# Designing an antibody Fv against alkylmercury lyase

The target is alkylmercury lyase from Actinomycetes: MEIELAVVPDCPNAEAARQVLRQALAEIELDGAALVTRVVSSEAEAREIGFVGSPSIRFNGQDPFVEPGQQVGLSCRMYRTPAGLRGVPGVQAVRQALLDALTAESP

The starting Fv, with VH and VL each numbered sequentially: VH: EVQLLESGGGLVQPGGSLRLSCAASGFTISDVAMNWVRQAPGKGLEWVSSIDSEEGETYYADSVKGRFTISRDNSKNTLYLQMNSLRAEDTAVYYCAGDPTRDGVNVWGQGTTVTVSS VL: DIQMTQSPSSLSASVGDRVTITCRSSQRIGTDLNWYQQKPGKAPKLLIFVASNLLSGVPSRFRGSGSETDFTLTISGLQPEDSATYYCQQVGDNPLTFGGGTKVEIK

Structure prediction before any mutation:
């Protein structure tokens, strides 16, 4: 499982997103998993990887939270969570996306 | 149009109960987090309670835990606040509010007044 | 609990002035902060959500900025109808605390 946090430079939500991701990993007993941070600093790079805003969480190169109509770019991202609009996704949504990604890896 | 309309406020003695209603129109109430916010006379805003979208997990301010219950009835598109064991410090205007819809529309209700007095 | 310190508690300014209101949180909240306007006898109105996003229909003279612990609401070119009390609210963690308010008066 490759786990990546993609952010723009100086993203104010980077640490909060990292904490949510670490908490989700701990809840499924993968708290030792490596987390890679990628800084996306150009629109060309954003197009190359399908980056739709900061922060983005990617499992095996796929962002599980992309919605139809979202545009590639270096913008700040908003997530609709059960508790409201936020700058990062909720822990339970990340946990579920992580579980789904692990199931898709199964040989 | 998006609208929230509160009702059920009134004058009640300490220890009494009231149930507030918040009827929503123009959006589906379970699609967004819903909140009760109160404002005591001459004071600022205080968050009271919220209910999450979809699964409906509930949260309460410490000052109201065990006495107030937030709920919703999706068939009536209505949010409720059951208030028990009322105290003088619960005297306030109570507003219901939801997060912005996906169309970028947000509305607060006009508020309903609760007065707890002997 | 996350405490929100809003300043000033009141101000008086002339039509056309630039007005700045600040909120500081006791903990880092990323961009999870909303701004509200409340006129006497009326319900609050959301102006800005997730630190800097202007709600549809809100005049462009209102601007939200900041992140983490320090947030600013700026009104550029104050108008008579902007006389109101302004509140910030953090939405990073329960309880979803409000600042104490800033009353803006027109000279």
């Amino acid at each position: 499982m490759e786990i990546e946090l993609a952010v723009v430079p100086d993203c104010p939500n980077a640490e909060a997103a990292r904490q949510v991701l670490r908490q989700a990993l701990a809840e499924i007993e993968l708290d030792g998993a490596a987390l890679v941070t990628r800084v996306v600093s150009s629109e060309a790079e954003a197009r190359e990887i399908g980056f739709v805003g900061s922060p983005s969480i990617r499992f095996n190169g796929q962002d599980p939270f992309v919605e139809p109509g979202q545009q590639v770019g270096l913008s700040c991202r908003m997530y609709r969570t059960p508790a409201g609009l936020r700058g990062v996704p909720g822990v339970q949504a990340v946990r579920q996306a992580l579980l789904d990604a692990l199931t898709a890896e199964s040989p | 149009e998006v609208q929230l309309l509160e009702s059920g406020g009134g004058l009640v003695q300490p220890g009494g109960s009231l149930r507030l209603s918040c009827a929503a129109s123009g959006f589906t109430i379970s699609d967004v987090a819903m909140n009760w916010v109160r404002q005591a006379p001459g004071k600022g805003l205080e968050w009271v309670s919220s209910i999450d979208s979809e699964e409906g997990e509930t949260y309460y301010a410490d000052s109201v835990k065990g006495r107030f219950t937030i709920s919703r009835d999706n068939s009536k598109n209505t949010l409720y606040l059951q208030m028990n064991s009322l105290r003088a410090e619960d005297t306030a205007v109570y507003y219901c509010a939801g997060d912005p819809t996906r169309d970028g529309v947000n509305v607060w209700g006009q508020g309903t007044t609760v007065t707890v007095s002997s | 609990d996350i405490q929100m310190t809003q300043s000033p508690s009141s101000l008086s300014a002339s039509v056309g002035d630039r007005v700045t209101i600040t909120c500081r949180s006791s903990q880092r909240i990323g961009t999870d902060l909303n701004w509200y306007q409340q006129k006497p006898g009326k319900a609050p109105k959301l102006l800005i959500f997730v630190a800097s996003n202007l709600l549809s229909g809100v005049p462009s003279r209102f601007r939200g900025s900041g992140s983490e612990t320090d947030f600013t609401l700026t009104i550029s070119g104050l108008q008579p109808e902007d006389s109101a009390t302004y509140y910030c609210q953090q939405v990073g963690d329960n309880p979803l605390t409000f600042g104490g308010g800033t009353k803006v008066e027109i000279k």

All structures and effects here are computed predictions, and none has been confirmed by experiment.

## VH S53R, VL F49R and VL N53D

Problem: What happens when CDR-H2, the VL framework and CDR-L2 each gain a charge?

Solution: Predicted affinity falls sharply, and the starting design remains the reference, the best so far. The variant cannot be placed reliably on the target. In the reference, VH S53 makes a backbone hydrogen bond with target P82, VL F49 lies against target M78 and L85, and VL N53 also meets M78. Charges may suit that hydrophobic patch poorly.

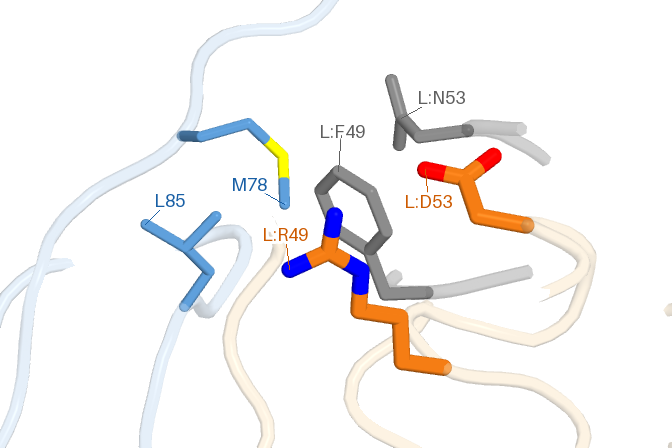
VL F49R and VL N53D near target M78 and L85, with old side chains gray, new ones orange and target residues blue. The close-ups each come from a single predicted structure, whose polar contacts are dashed; only those that persist from model to model count as bonds in the text.

## VH V32L, VH D52N and VL D32L

Problem: How does the Fv fare with two new leucines and two fewer aspartates?

Solution: The predicted effect is strongly negative, so the reference stays. No dependable complex emerges. VH V32 has no lasting target contact, and VH D52 rests on target P82. VL D32 lies against target R86 and hydrogen-bonds to the backbone of G87. A leucine side chain cannot make that bond, which may account for part of the loss.

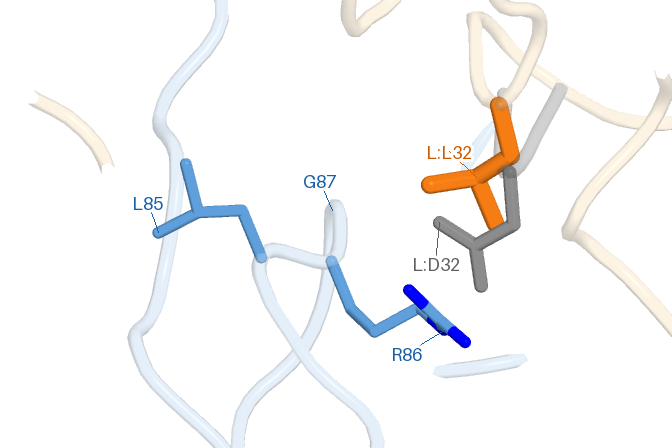
VL D32L beside target L85, R86 and G87.

## VH T101N, VL S52F and VL G92K

Problem: What follows from one swap each in CDR-H3, CDR-L2 and CDR-L3?

Solution: Predicted affinity rises, and this variant becomes the reference. VL F52 reaches target C76, where serine had no steady partner, and VL K92 newly grazes target A16. VH position 101 gives up a faint touch on target R80, and VH D99 leaves target G84. The added hydrophobic contact at C76 is a plausible source of the gain.

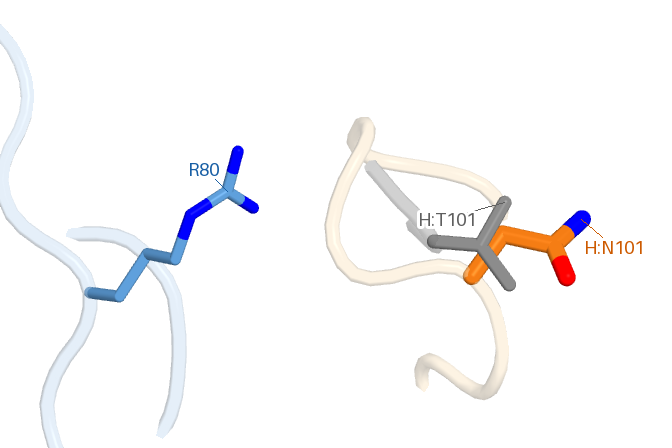
VH T101N near target R80.

## VH D52F, VL F49A and VL P95V

Problem: What if CDR-H2 gains a ring, the VL framework loses one, and CDR-L3 loses a proline?

Solution: The set is predicted to be beneficial, and all three swaps carry forward. VH F52 covers target P82 and A83, as the aspartate did, but probably matches these nonpolar residues better. VL A49 only brushes target M78 and L85, so the large ring there appears dispensable. VL position 95 has no steady contact in either form.

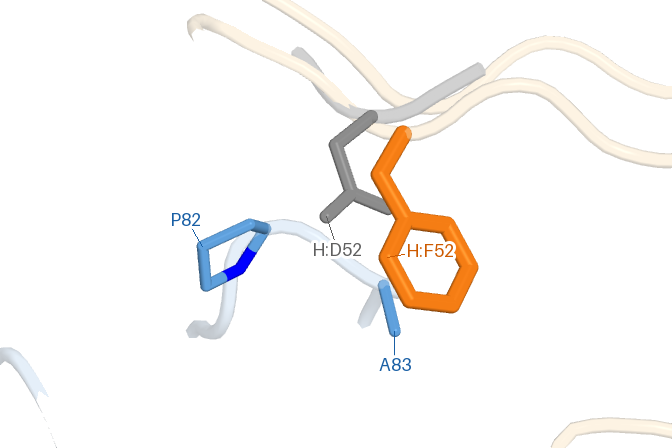
VH D52F with target P82 and A83.

## VH R102Y and VL T31S

Problem: How do a tyrosine in CDR-H3 and a serine in CDR-L1 compare with the reference?

Solution: The variant scores below the reference and is dropped. Like the arginine, VH Y102 lies against target R80 and bonds to it through the backbone. VL S31 keeps both backbone and side-chain hydrogen bonds to target N13. A positive charge and a methyl group are gone, but the contacts do not explain the decline.

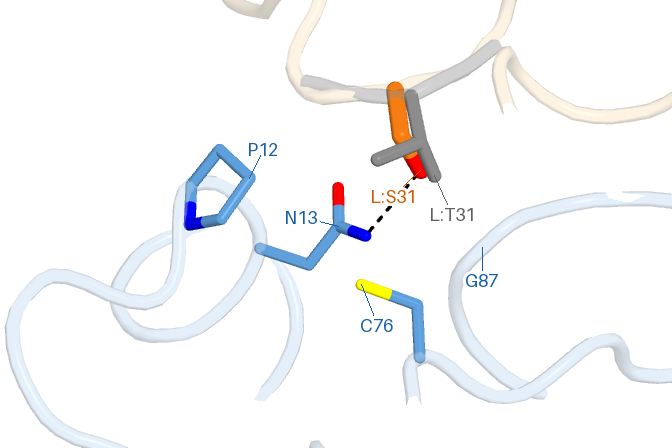
VL T31S among target P12, N13, C76 and G87.

## VH G104E and VL N53H

Problem: What do a glutamate in CDR-H3 and a histidine in CDR-L2 do?

Solution: The pair is predicted to improve binding and joins the reference. VL H53 keeps the contact with target M78, now offering a flat ring. VH E104 skims target M78 and R80, whereas glycine skimmed L85.

The neighbors change too. VH P100 and N101 gain backbone hydrogen bonds to target R80 as VH R102 loses its own, and P100 settles against target L85. Replacing a flexible glycine may help seat CDR-H3, though neither swap is tested alone.

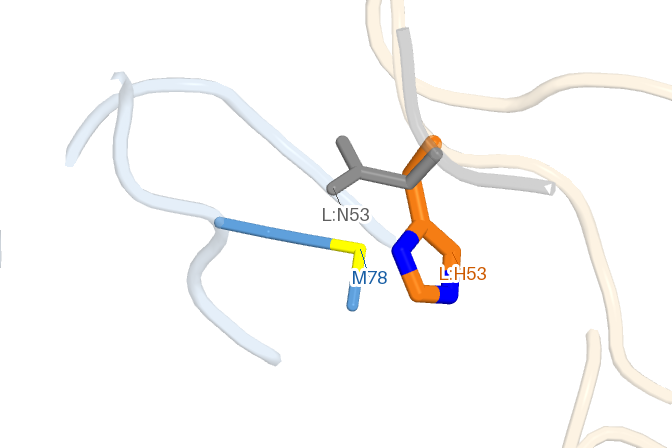
VL N53H beside target M78.

## VH S53I, VL F52W and VL V91K

Problem: What comes of larger side chains in CDR-H2, CDR-L2 and CDR-L3?

Solution: Predicted affinity falls, leaving the reference unchanged. VH I53 adds packing against target P82, and VL W52 extends from target C76 and R77 to M78. VL K91 retains valine's contacts with target R86 and bonds to the backbone of A83, but brings a positive charge close to that arginine.

VH N101 gains contacts with target R80, T81 and G84, while VH P100 loses R80 and L85. Repulsion and a shifted CDR-H3 may outweigh the additions.

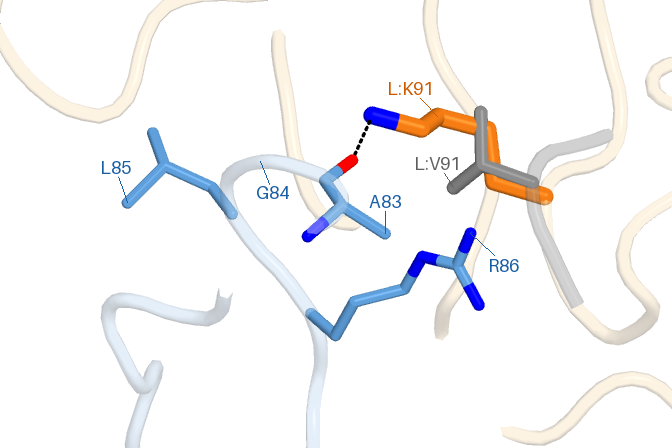
VL V91K with target A83, G84, L85 and R86.

## VH F52I, VH E54I and VL V50N

Problem: What if CDR-H2 takes two isoleucines and CDR-L2 an asparagine?

Solution: These swaps are predicted to be highly deleterious and are not kept. VH I52 still covers target P82 and A83, while VH I54 loses a marginal touch on P82. VL V50 spans target M78, L85 and R86, but asparagine reaches only M78. VL A49 also loses L85, and VH P100 its bond to target R80. A polar residue probably fits the hydrophobic patch less well.

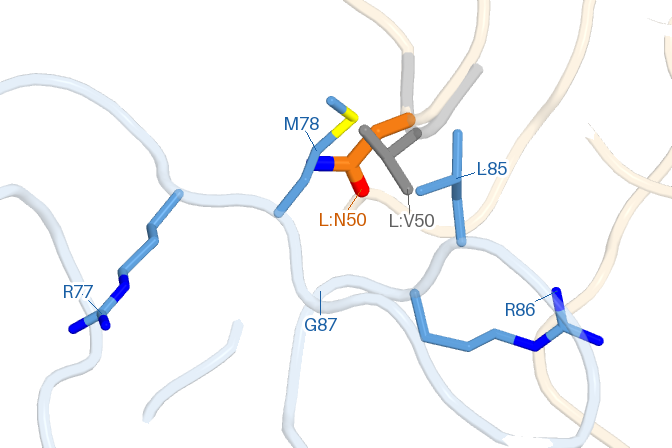
VL V50N near target R77, M78, L85, R86 and G87.

## VH N101T and VL V95P

Problem: What happens when these CDR-H3 and CDR-L3 positions return to their starting residues?

Solution: The change is predicted to be about neutral, and the reference keeps VH N101 and VL V95. VH T101 makes the same backbone hydrogen bond to target R80, which needs no particular side chain. VL position 95 still has no steady partner. Unless their effects cancel, these two positions probably contributed little to the earlier gains.

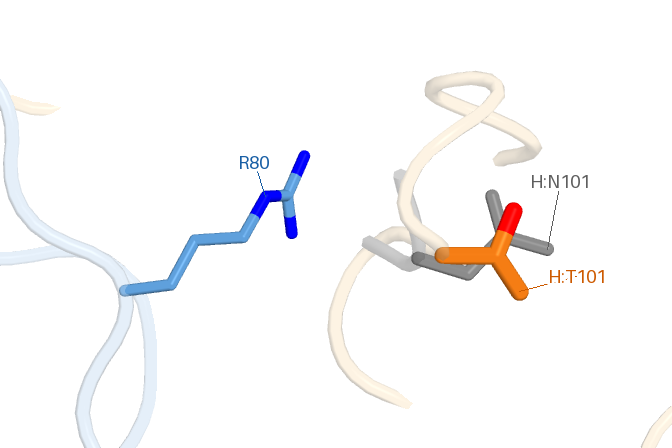
VH N101T beside target R80.

## VH A33M, VH E54N and VH E55Y

Problem: How does the Fv respond to a methionine in CDR-H1 and two fewer acids in CDR-H2?

Solution: The predicted effect is negative, and the reference stands. VH M33 meets target A83 just as alanine does. VH N54 loses a light touch on target P82, while VH Y55 makes fuller contact with target Q92. Elsewhere, VH F52 loses P82 and VH P100 loses its bond to target R80. The added bulk may displace useful neighbors.

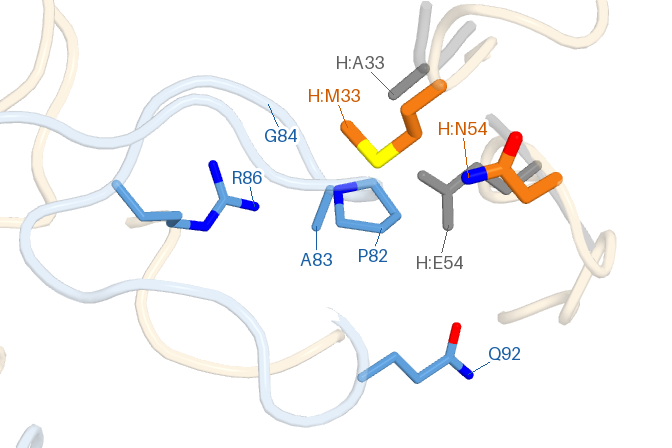
VH A33M and VH E54N near target P82, A83, G84, R86 and Q92.

## VH S53Y, VH N101Q and VL V91Y

Problem: What is the effect of tyrosines in CDR-H2 and CDR-L3, with a longer amide in CDR-H3?

Solution: The variant scores far below the reference and is set aside. VH Y53 adds packing on target T81 and P82 and a bond to the T81 backbone, while VH Q101 keeps its bond to target R80. VL Y91 trades a backbone bond with target R86 for a bond to the L85 backbone.

VL T31 gains packing on target P12 and N13, and VL N94 bonds to R86. However, VH P100 loses target R80, VL D32 loses G87, and VL A49 loses L85. The new contacts seem not to compensate.

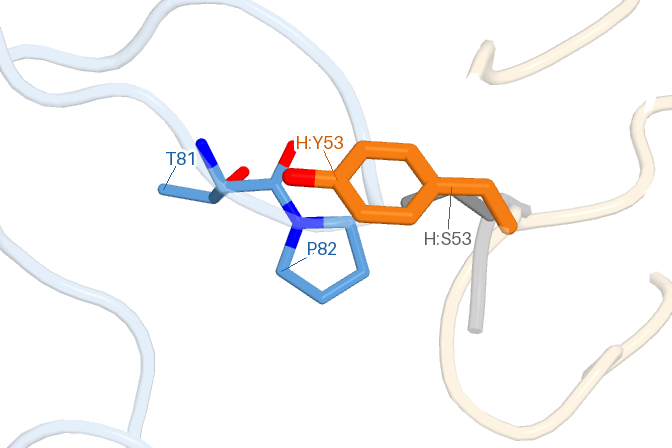
VH S53Y with target T81 and P82.

## VH A33L, VL D32W and VL H53L

Problem: What if CDR-H1, CDR-L1 and CDR-L2 all become more hydrophobic?

Solution: Predicted affinity falls steeply, so none of the swaps is retained. The modelled complex is too uncertain to show new contacts. In the reference, VH A33 meets target A83, VL H53 meets M78, and VL D32 bonds to the G87 backbone. Tryptophan could crowd that polar site, though any of the three may contribute.

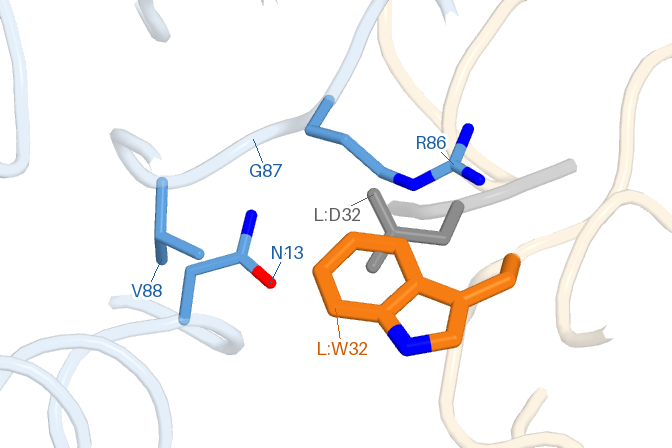
VL D32W near target N13, R86, G87 and V88.

## VH R102W and VL V91Y

Problem: How do aromatic residues at these CDR-H3 and CDR-L3 positions perform?

Solution: They are predicted to impair binding severely, and the reference holds. There, VH R102 forms a salt bridge with target E67, despite lying near the positive R80. Tryptophan still lies against R80 but cannot form the bridge. VL Y91 again loses the backbone bond to target R86. VH P100 also loses its bond to R80, while VL A49 and F52 leave target L85 and R77, respectively. Packing alone seems a poor substitute for the polar links.

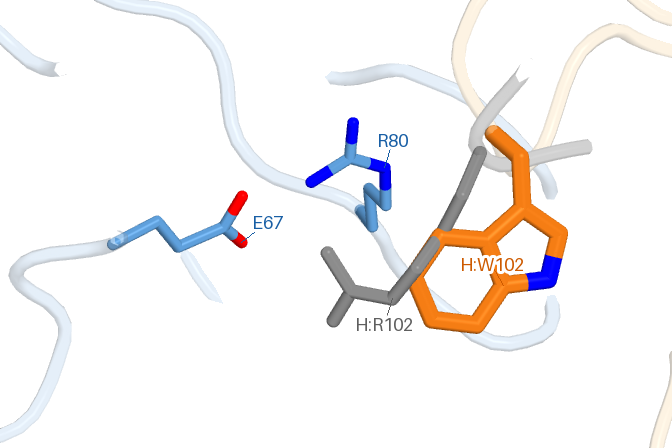
VH R102W with target E67 and R80.

## VL A49I, VL V50W and VL V91E

Problem: What results from more bulk at the start of CDR-L2 and an acid in CDR-L3?

Solution: The predicted effect is large and negative, and the reference is kept. No trustworthy arrangement is found. VL A49 and V50 share target L85 in the reference, so enlarging both may overcrowd it. VL E91 could in principle pair with target R86, valine's partner, but this variant cannot show whether it does.

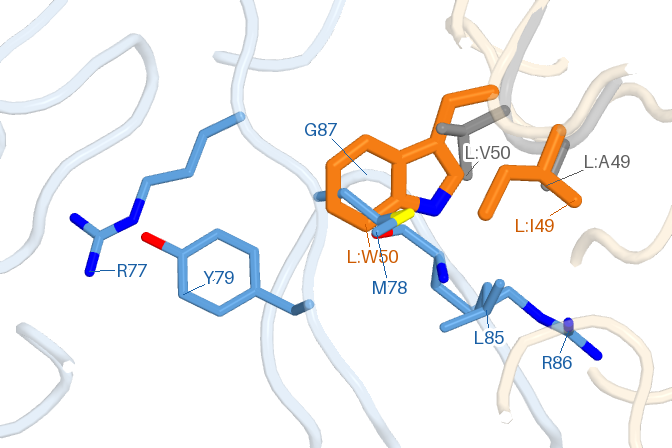
VL V50W and VL A49I laid onto the reference pose, near target R77, M78, Y79, L85, R86 and G87.

## VH S53T and VL D32N

Problem: What happens when CDR-H2 gains a methyl group and CDR-L1 exchanges an acid for an amide?

Solution: Predicted affinity falls a long way, and the reference is unchanged. VH T53 keeps the backbone bond with target P82, and VL N32 still bonds to target G87. VH D99 gains a salt bridge with target R86, but VH P100 loses both R80 and L85. Removing a negative charge near R86 may rearrange the interface, though the contacts do not settle the cause.

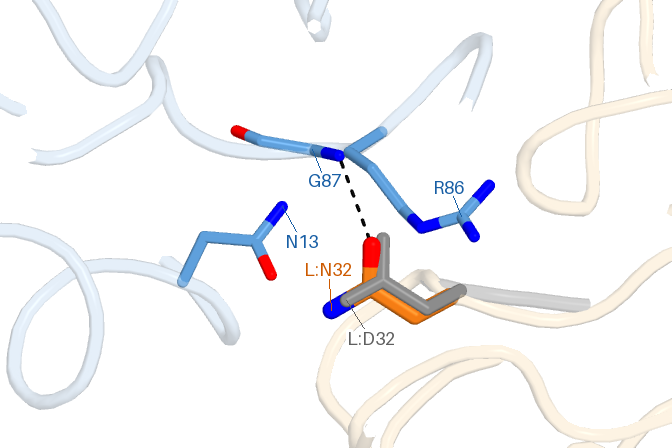
VL D32N with target N13, R86 and G87.

## The resulting design

The best design carries VH D52F, T101N and G104E, with VL F49A, S52F, N53H, G92K and P95V. It scores far above the start, and its interface is predicted with confidence.

Its sequence is: VH: EVQLLESGGGLVQPGGSLRLSCAASGFTISDVAMNWVRQAPGKGLEWVSSIFSEEGETYYADSVKGRFTISRDNSKNTLYLQMNSLRAEDTAVYYCAGDPNRDEVNVWGQGTTVTVSS VL: DIQMTQSPSSLSASVGDRVTITCRSSQRIGTDLNWYQQKPGKAPKLLIAVAFHLLSGVPSRFRGSGSETDFTLTISGLQPEDSATYYCQQVKDNVLTFGGGTKVEIK

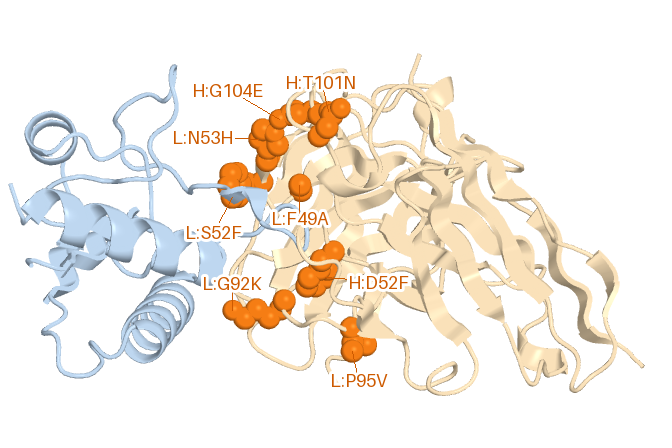
The whole final complex, with the target pale blue, the binder pale orange and side chains that differ from the start as orange spheres.

## What this target wants from a binder

Because swaps always come in groups, preferences at single positions are inferences. The predictions favor nonpolar or ring-shaped side chains along target C76 to R86: VH F52 on P82 and A83, VL F52 on C76 and R77, and VL H53 on M78. Beside them, they favor compact residues: VH A33 at target A83, VL A49 and V50 at L85, and VL V91 at R86.

They also favor keeping the polar links: VL T31 to target N13, VL D32 to G87, VH S53 to P82, and VH R102 to E67. With VH E104 present, CDR-H3 bonds to target R80 through the backbones of P100 and N101, and losing the P100 bond repeatedly accompanies lower predicted affinity.

The predictions argue against enlarging VH A33, VH S53 or VL V91, replacing VL D32, VL V50 or VH R102, and putting a positive charge beside target R86. Extra contacts appear to be worth little when they cost existing ones.